# Fitting an antibody Fv to the helical face of a DUF2732 protein

A helical surface crowded with charged and polar side chains is awkward to bind, because each group taken out of water needs a new partner. This site on a DUF2732 family protein from Enterobacteriaceae posed that problem, with only a few hydrophobic residues among its acids, bases and amides.

Target: MAVRINHQRNTEQLNSLLTQARAEGKADAAVKYSSHIDGLIRHITNNELSGVEIVELLHQESRKLHESGLSYQQGAGL

Starting Fv: VH: QVQLQESGPGLVKPSQTLSLTCSFSGFSLSTSNAGVGWIRQPSGKGLEWLAHITRRDFKDYNPSLKSRLTISKDTSKNQVSLKITSVTAADTAVYFCARLDDAYNSFDSWGQGTLVTVSS VL: DIQMTQSTSSLSASVGDRVTITCRASQSIRAELNWYQQKPGKAVKLLIYWTDELESGVPSRFSGSGSGTDYTLTISSLQQEDFATYFCQQGRDLPLTFGQGTKLEIK

Predicted starting complex, target first:
């Protein structure tokens, strides 16, 4: 009885901590992506990039983010 | 190889205008997406950003000093200049120029610095 | 203006130690944090930009982390050439501002 209640509370505490950690991780990533977009806008503005140059810049940054994501998977759990 | 080098007067009297020149190689303000900025360091103290300029003549100044600062470029000579008017002893510092990556507002290559002393 | 604070002005460590240098912003800088190394008689060197991106040519023993207002630079195995002063710098708002520096001394 008491052991079952204590186990259920410990499991609920662990799940809450894991959920919070994942949410904080997502929020941190969203802020970094938002700040990166702001930096690209500043770069486009300060250098008066053409539409063609902007498209190429965005393709390069998309590839970098994709490759960075693959690097996290390889480094984190493989 | 990106290289930057500062040149300046060494000694300046109070109330005069301090003129600094940054000469650089390995990149061009006419063709690259880089800027050039000025940072100073008083003896034994931290770093203070002063101003920077980009290839399209976009300029930003430290608001605390803006009324005394003028940044300009000579793209054909690969030079960026900074003028500081009405200098005082508080302007005594080592002055650095550095290449700005304005996507990150980071300074990815620095000169060695030039000492400027403001003294009677 | 965003103030950058490095709470430790001087830090002593031995070769091979893991060293952590901290930097706090007066408000969120949204990961727009750069780290620099300054040695006497040498040009200042960019180590890390955008919190955790390693500048080309910088040894992999250097790493960065942090978010919001709190950021760290870590040297995983201190080398003799790592004697220097380390500055953080925020790139979020003008004026661009630096921490006052942390001098790393070898015991």
């Amino acid at each position: 009885m008491a052991v079952r209640i204590n186990h259920q509370r410990n499991t609920e505490q662990l799940n809450s901590l894991l959920t919070q950690a994942r949410a904080e991780g997502k929020a941190d990533a969203a802020v970094k992506y938002s700040s990166h977009i702001d930096g690209l806008i500043r770069h486009i503005t300060n250098n008066e990039l053409s539409g063609v140059e902007i498209v190429e810049l965005l393709h390069q940054e998309s590839r970098k983010l994709h490759e960075s994501g693959l690097s996290y998977q390889q480094g984190a759990g493989l | 190889q990106v290289q930057l080098q500062e040149s300046g007067p060494g000694l300046v009297k109070p109330s005069q205008t301090l003129s600094l020149t940054c000469s650089f190689s390995g990149f061009s303000l006419s063709t690259s997406n880089a800027g050039v900025g000025w940072i100073r360091q008083p003896s034994g103290k931290g770093l203070e950003w002063l101003a920077h300029i980009t290839r399209r003549d976009f300029k930003d100044y430290n608001p605390s000093l803006k009324s005394r600062l003028t940044i300009s470029k000579d793209t054909s000579k690969n030079q960026v200049s900074l003028k500081i008017t009405s200098v005082t002893a508080a302007d005594t510092a080592v002055y650095f120029c550095a290449r700005l990556d304005d996507a990150y507002n980071s300074f990815d290559s620095w000169g060695q610095g030039t000492l400027v002393t403001v003294s009677s | 203006d965003i103030q950058m604070t490095q709470s430790t002005s001087s830090l002593s460590a031995s070769v091979g130690d893991r060293v952590t240098i901290t930097c706090r912003a007066s408000q969120s800088i949204r990961a727009e944090l750069n780290w620099y190394q300054q040695k006497p008689g040498k040009a200042v060197k960019l180590l890390i930009y955008w919190t955790d991106e390693l500048e080309s040519g910088v040894p992999s023993r250097f790493s960065g982390s942090g978010s919001g207002t709190d950021y760290t630079l870590t040297i995983s195995s201190l080398q003799q050439e790592d004697f220097a002063t380390y500055f953080c710098q925020q790139g979020r708002d003008l004026p661009l501002t630096f921490g006052q520096g942390t001098k790393l001394e070898i015991k």

All structures and effects on binding described here were computed predictions, not measurements. Numbering is sequential along each chain. Binder residues are marked heavy or light, and unmarked residues belong to the target.

## Heavy R56K

Versus the starting design, the heavy R56K variant was predicted to be the stronger binder. In CDR-H2, the arginine had lain against Asn46, hydrogen-bonded to the Asn47 backbone and formed a salt bridge with Glu48. Lysine only rested against Asn47 and Glu48, so the contacts did not explain the gain. This became the working design.

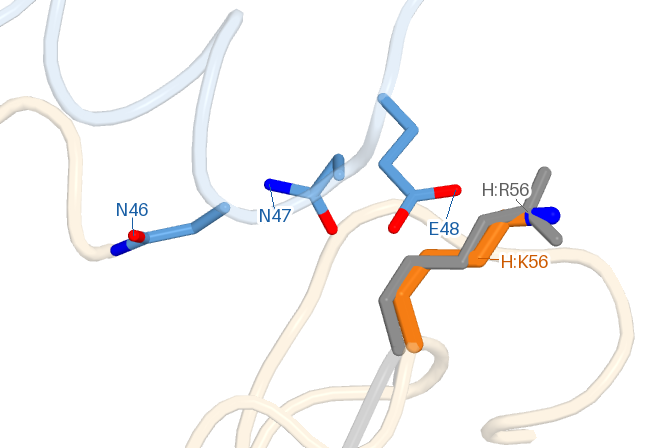
Heavy R56K beside Asn46, Asn47 and Glu48, with the old side chain gray, the new one orange and target residues blue. Throughout, dashed lines are the polar contacts of just the one model drawn; the description keeps to bonds found in a majority of the models.

## Heavy Y104F and light G91P

Predicted affinity was maintained after heavy Y104F and light G91P. The CDR-H3 phenylalanine kept the tyrosine's contact with His36 and also met Leu40 and Glu61, while the CDR-L3 proline made no lasting contact. Nearby polar contacts rearranged without net benefit, and neither substitution was kept.

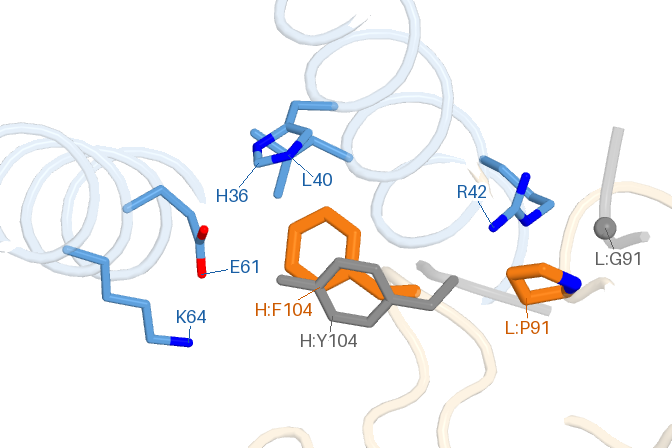
Heavy Y104F and light G91P with His36, Leu40, Arg42 and Glu61.

## Heavy K56S

The binder carrying heavy K56S matched the working design in modelled binding. Serine still touched Asn47 and Glu48 and added a hydrogen bond to the Asn46 backbone, suggesting that a positive charge was dispensable here. Lysine stayed.

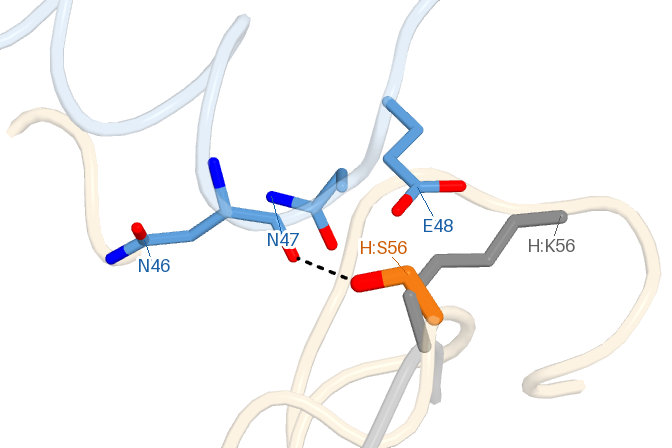
Heavy K56S beside Asn46, Asn47 and Glu48.

## Light R30V and G91A

Light R30V with G91A was a predicted setback. Valine in CDR-L1 kept the Val31 contact and the backbone bond to Ser35, but lost arginine's hydrogen bond to Ser34 and salt bridge to Asp38. That loss seemed the likelier cause, although the alanine, which made no steady contact, could have acted indirectly.

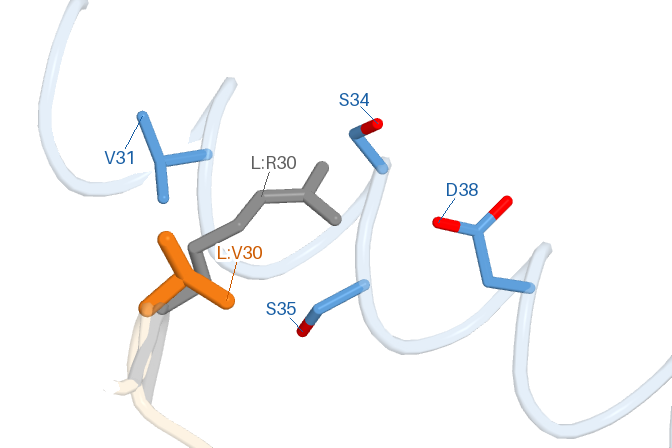
Light R30V with Val31, Ser34, Ser35 and Asp38.

## Heavy A103M

The heavy A103M variant was expected to bind about as well as the working design. Methionine extended this CDR-H3 position from His43 onto Gly39 and Leu40, keeping the backbone bond to Arg42. Other binder residues lost packing against His36 and Ser35, perhaps cancelling the benefit, and alanine stayed.

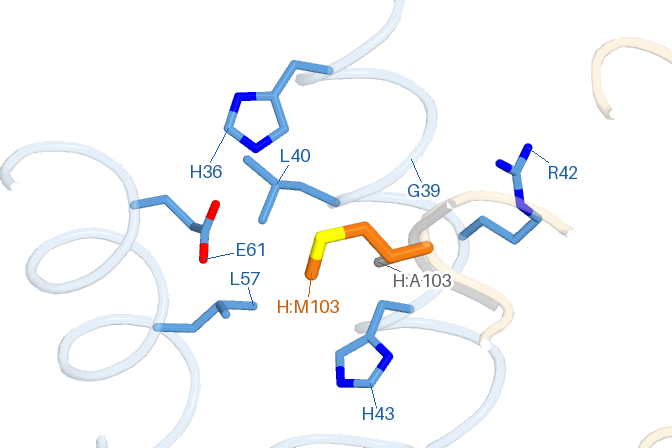
Heavy A103M among Gly39, Leu40, Arg42 and His43.

## Heavy K56L and F58L

Computed affinity fell sharply following heavy K56L and F58L. The lysine had touched Asn47 and Glu48, and the phenylalanine Asn46. The variant could not be placed reliably on the target, leaving no new contacts to interpret. Two leucines may simply have suited this polar patch poorly.

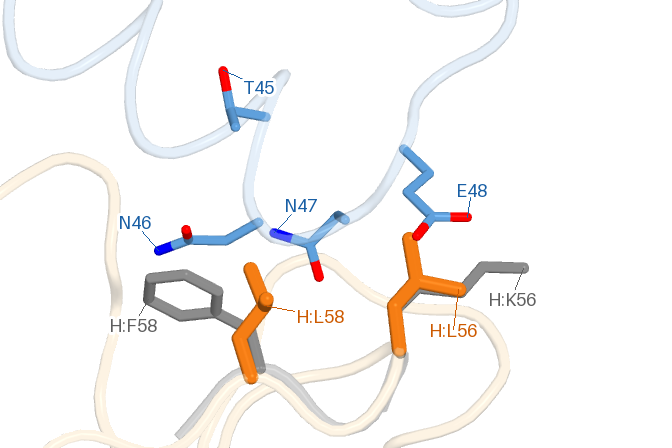
Heavy K56L and F58L laid onto the earlier design's pose, near Thr45, Asn46, Asn47 and Glu48.

## Light A31G and D52I

With light A31G and D52I, the binder fell far short of the working design in predicted binding. Both original residues had engaged Lys32, alanine by packing and aspartate through a salt bridge. Removing a methyl group and a charge together plausibly undermined that site, but the modelled pose was too uncertain to tell.

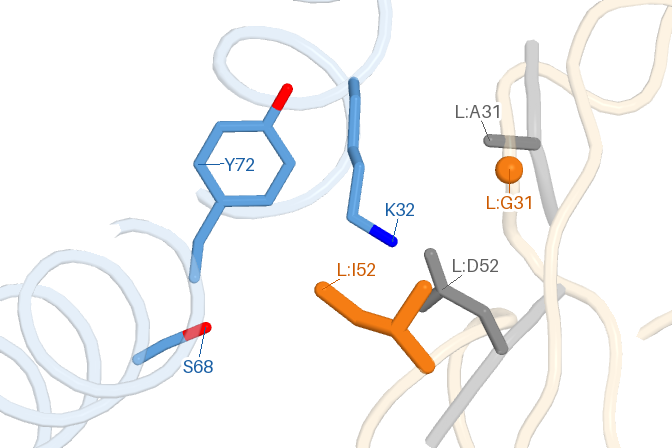
Light D52I and A31G with Lys32, Ser68 and Tyr72.

## Heavy F58Y and A103I

Heavy F58Y with A103I was a predicted improvement. Tyrosine lay against Asn46 as phenylalanine had, while isoleucine reached Gly39 and Leu40 and kept the His43 and Arg42 contacts. Burying this hydrophobic patch may have helped, but methionine had reached it without benefit, so either the branched shape or the tyrosine could have mattered. Both substitutions entered the working design.

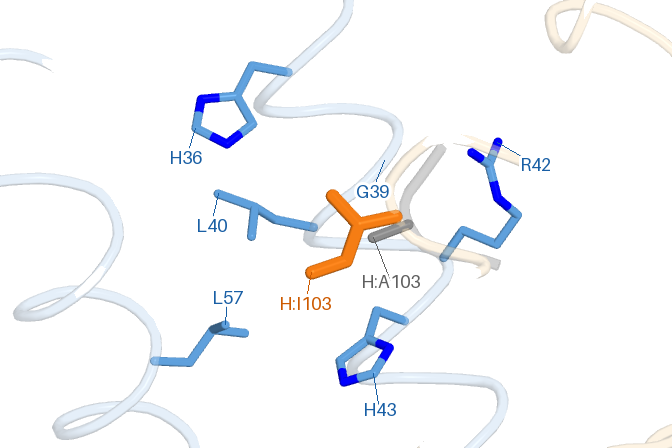
Heavy A103I among Gly39, Leu40, Arg42 and His43.

## Heavy N33R and light D52E

Against the updated working design, the heavy N33R, light D52E variant was modelled as an equally good binder. The CDR-H1 arginine gave up Asn47 to reach Leu49, Glu56 and Gln60. Glutamate preserved the Lys32 salt bridge and hydrogen-bonded to Tyr72. The new polar bonds may only have repaid their desolvation cost, and the pair was not kept.

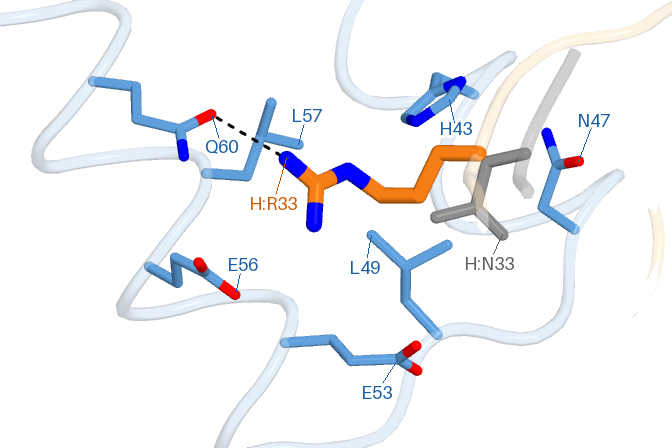
Heavy N33R with His43, Asn47, Leu49, Glu56 and Gln60.

## Heavy K56N and light D52Q

Expected affinity held steady following heavy K56N and light D52Q. Asparagine traded the Glu48 contact for a bond to the Asn47 backbone, and glutamine traded the Lys32 salt bridge for a bond to Tyr72. That bridge therefore appeared replaceable in this setting. The working design was unchanged.

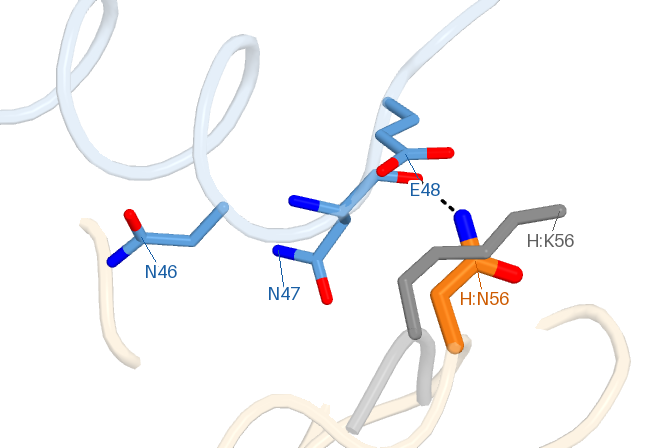
Heavy K56N beside Asn46, Asn47 and Glu48.

## Heavy N33I

The binder carrying heavy N33I was predicted to equal the working design. Isoleucine retained the contacts with His43 and Asn47 and added Leu49. With asparagine, arginine and isoleucine all accommodated, the position looked permissive, and asparagine stayed.

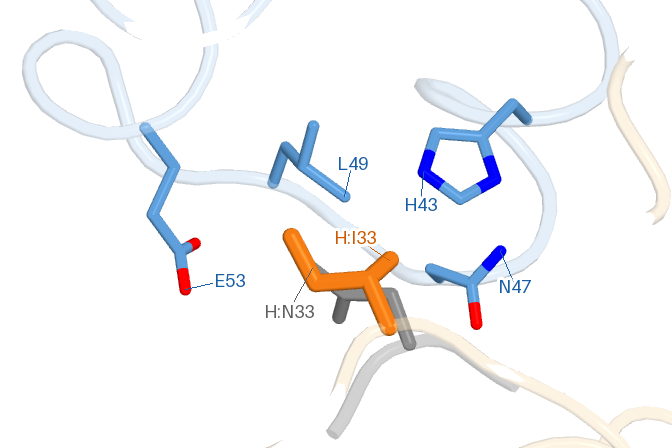
Heavy N33I with His43, Asn47 and Leu49.

## Heavy R55T and N105W

Heavy R55T with N105W was a computed improvement. Both old side chains had only grazed the target. Threonine made no persistent contact, but tryptophan settled against Arg42, a natural partner for an aromatic ring. Meanwhile heavy Lys56 moved from Glu48 to Leu49 and a salt bridge with Glu53, and heavy Thr54 gained a hydrogen bond to Asn47. Either substitution could have contributed, and both were carried forward.

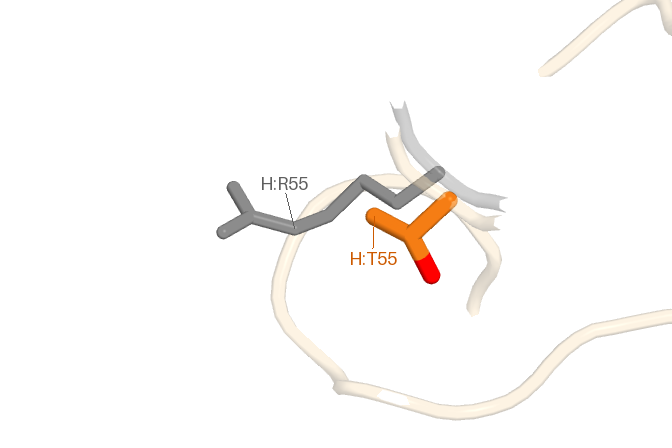
Heavy R55T, with the old binder laid onto the new pose and no target residue near enough to draw.

## Heavy T54I

Versus this working design, the heavy T54I variant was predicted to be the weaker binder. Lacking threonine's hydroxyl, isoleucine lost the hydrogen bond to Asn47 and leaned on Asn46 instead. Heavy Lys56 also lost Leu49 and Glu53, suggesting that the threonine helped position CDR-H2.

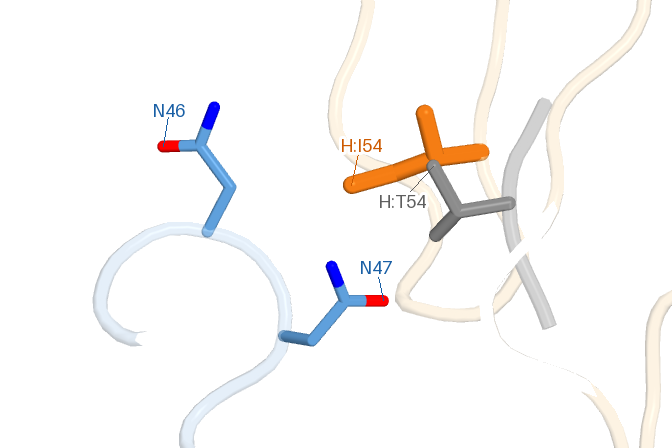
Heavy T54I beside Asn46 and Asn47.

## Heavy K56I and light R92K

Modelled affinity dropped steeply after heavy K56I and light R92K. Isoleucine touched Asn46, Asn47 and Glu48 but could not pair with Glu53. The CDR-L3 lysine, though still positive, did not reproduce arginine's bridge to Asp38. Losing a salt bridge from each chain offered a plausible explanation, though their shares could not be separated.

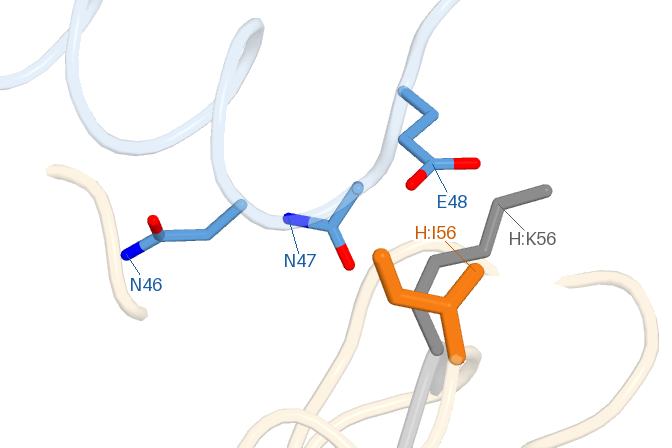
Heavy K56I near Asn46, Asn47 and Glu48, with the old binder laid onto the new pose.

## Heavy D102Y and light E32Q

The binder carrying heavy D102Y and light E32Q underperformed the working design in predicted binding. Tyrosine packed against Arg42 and His43 and bonded to Asn46, but gave up aspartate's hydrogen bonds to His43 and Asn47. Glutamine held Ser35 as glutamate had, while light Arg92 lost its bridge to Asp38. The new packing apparently did not offset these losses.

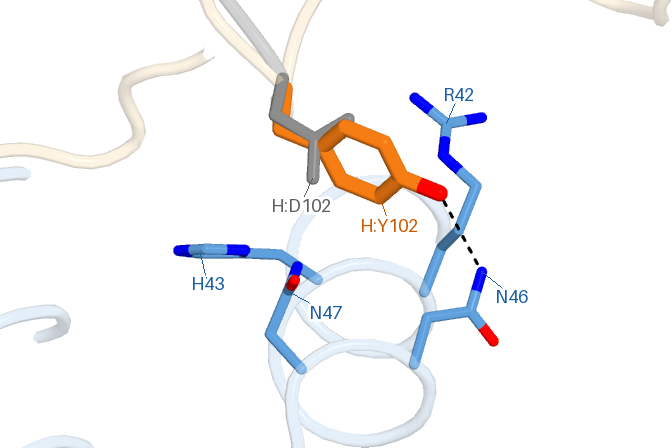
Heavy D102Y with Arg42, His43, Asn46 and Asn47.

## Heavy D101G and I103V

Heavy D101G with I103V was a modelled setback. The aspartate had merely brushed Lys64, and glycine made no steady contact. Valine touched Gly39 and Leu40 but no longer His43. Between them, heavy Asp102 lost its bonds to Arg42, His43 and Asn47, hinting at a loosened CDR-H3.

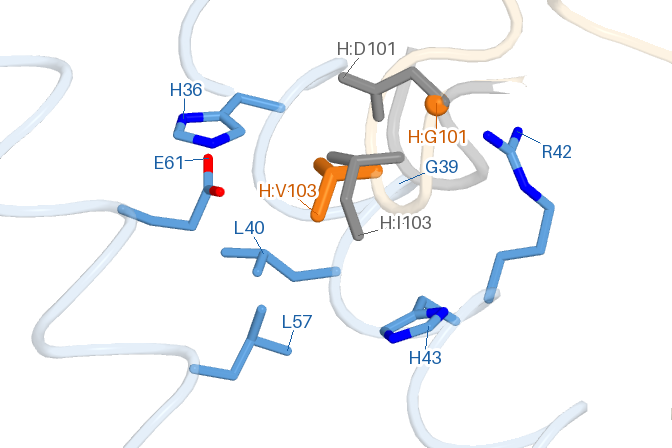
Heavy I103V and D101G with Gly39, Leu40, Arg42 and His43.

## Heavy K56R and Y58K

The heavy K56R, Y58K variant was expected to bind more weakly than the working design. Arginine kept Asn47 and the Glu53 bridge but lost Leu49, and lysine took the tyrosine's place against Asn46. These modest changes explained little, although arginine at heavy position 56 had also trailed lysine earlier.

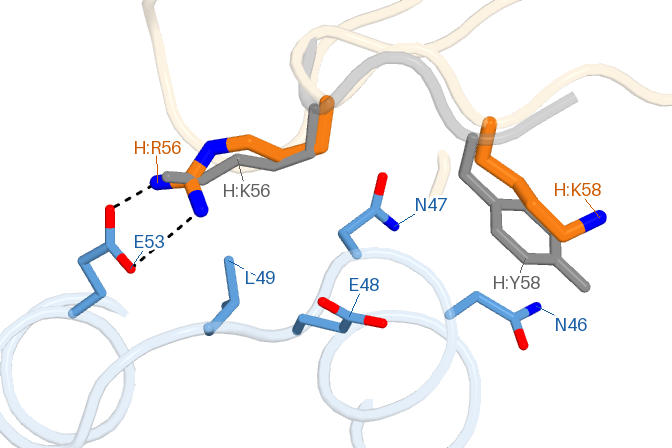
Heavy K56R and Y58K with Asn46, Asn47, Leu49 and Glu53.

## Heavy Y58K and light E32H

Predicted affinity decreased greatly following heavy Y58K and light E32H. Lysine still met Asn46, and histidine still bonded to Ser35. Arg42, however, exchanged its bond to the heavy Asp102 backbone for the backbones of light Gly91 and light Arg92. Removing an acid near Arg42 may have prompted this shift, but the direct contacts did not account for so large a loss.

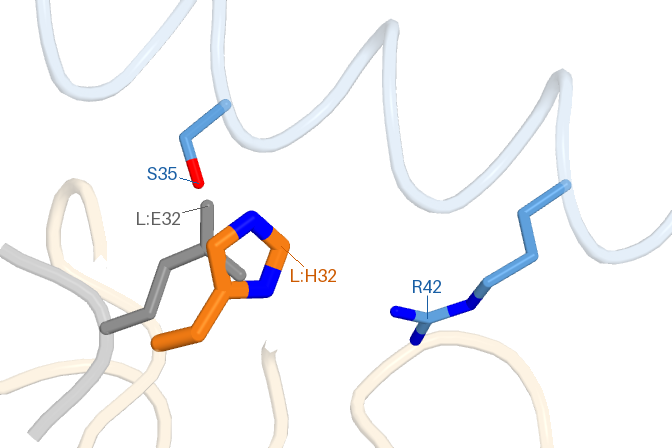
Light E32H beside Ser35 and Arg42.

## The final design and what the target wants

The best design carried heavy R55T, R56K, F58Y, A103I and N105W, with the light chain unchanged. It was predicted to bind far better than the start, with moderate confidence in its modelled interface.

Final Fv: VH: QVQLQESGPGLVKPSQTLSLTCSFSGFSLSTSNAGVGWIRQPSGKGLEWLAHITTKDYKDYNPSLKSRLTISKDTSKNQVSLKITSVTAADTAVYFCARLDDIYWSFDSWGQGTLVTVSS VL: DIQMTQSTSSLSASVGDRVTITCRASQSIRAELNWYQQKPGKAVKLLIYWTDELESGVPSRFSGSGSGTDYTLTISSLQQEDFATYFCQQGRDLPLTFGQGTKLEIK

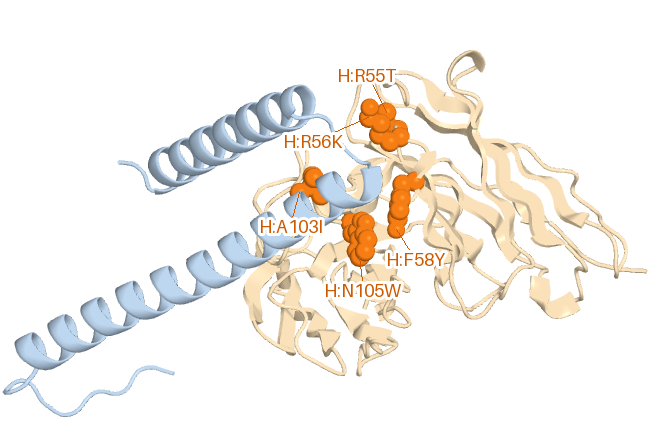
The final complex, with the target pale blue, the binder pale orange and side chains that differ from the start as orange spheres.

The predictions favored a CDR-H3 that combined polar bonds with packing. Heavy Asp102 bonded to Arg42, His43 and Asn47, heavy Ile103 covered Leu40 and His43, and heavy Trp105 lay against Arg42. At heavy position 104, either tyrosine or phenylalanine served against His36. In CDR-H2, they favored a hydroxyl at heavy Thr54 for Asn47, heavy Lys56 within reach of Glu53, and an aromatic ring at heavy position 58 against Asn46. Of these, only the threonine and lysine preferences were isolated by single substitutions.

On the light chain, the predictions favored keeping light Arg30 and light Arg92 around Asp38, light Glu32 at Ser35, and light Ala31 with an acidic or polar light position 52 near Lys32. They disfavored aliphatic replacements for the polar contacts, lysine at heavy position 58 and a trimmed CDR-H3, although most of that evidence came from paired substitutions. Extra contacts alone, as at heavy position 33, brought no predicted gain.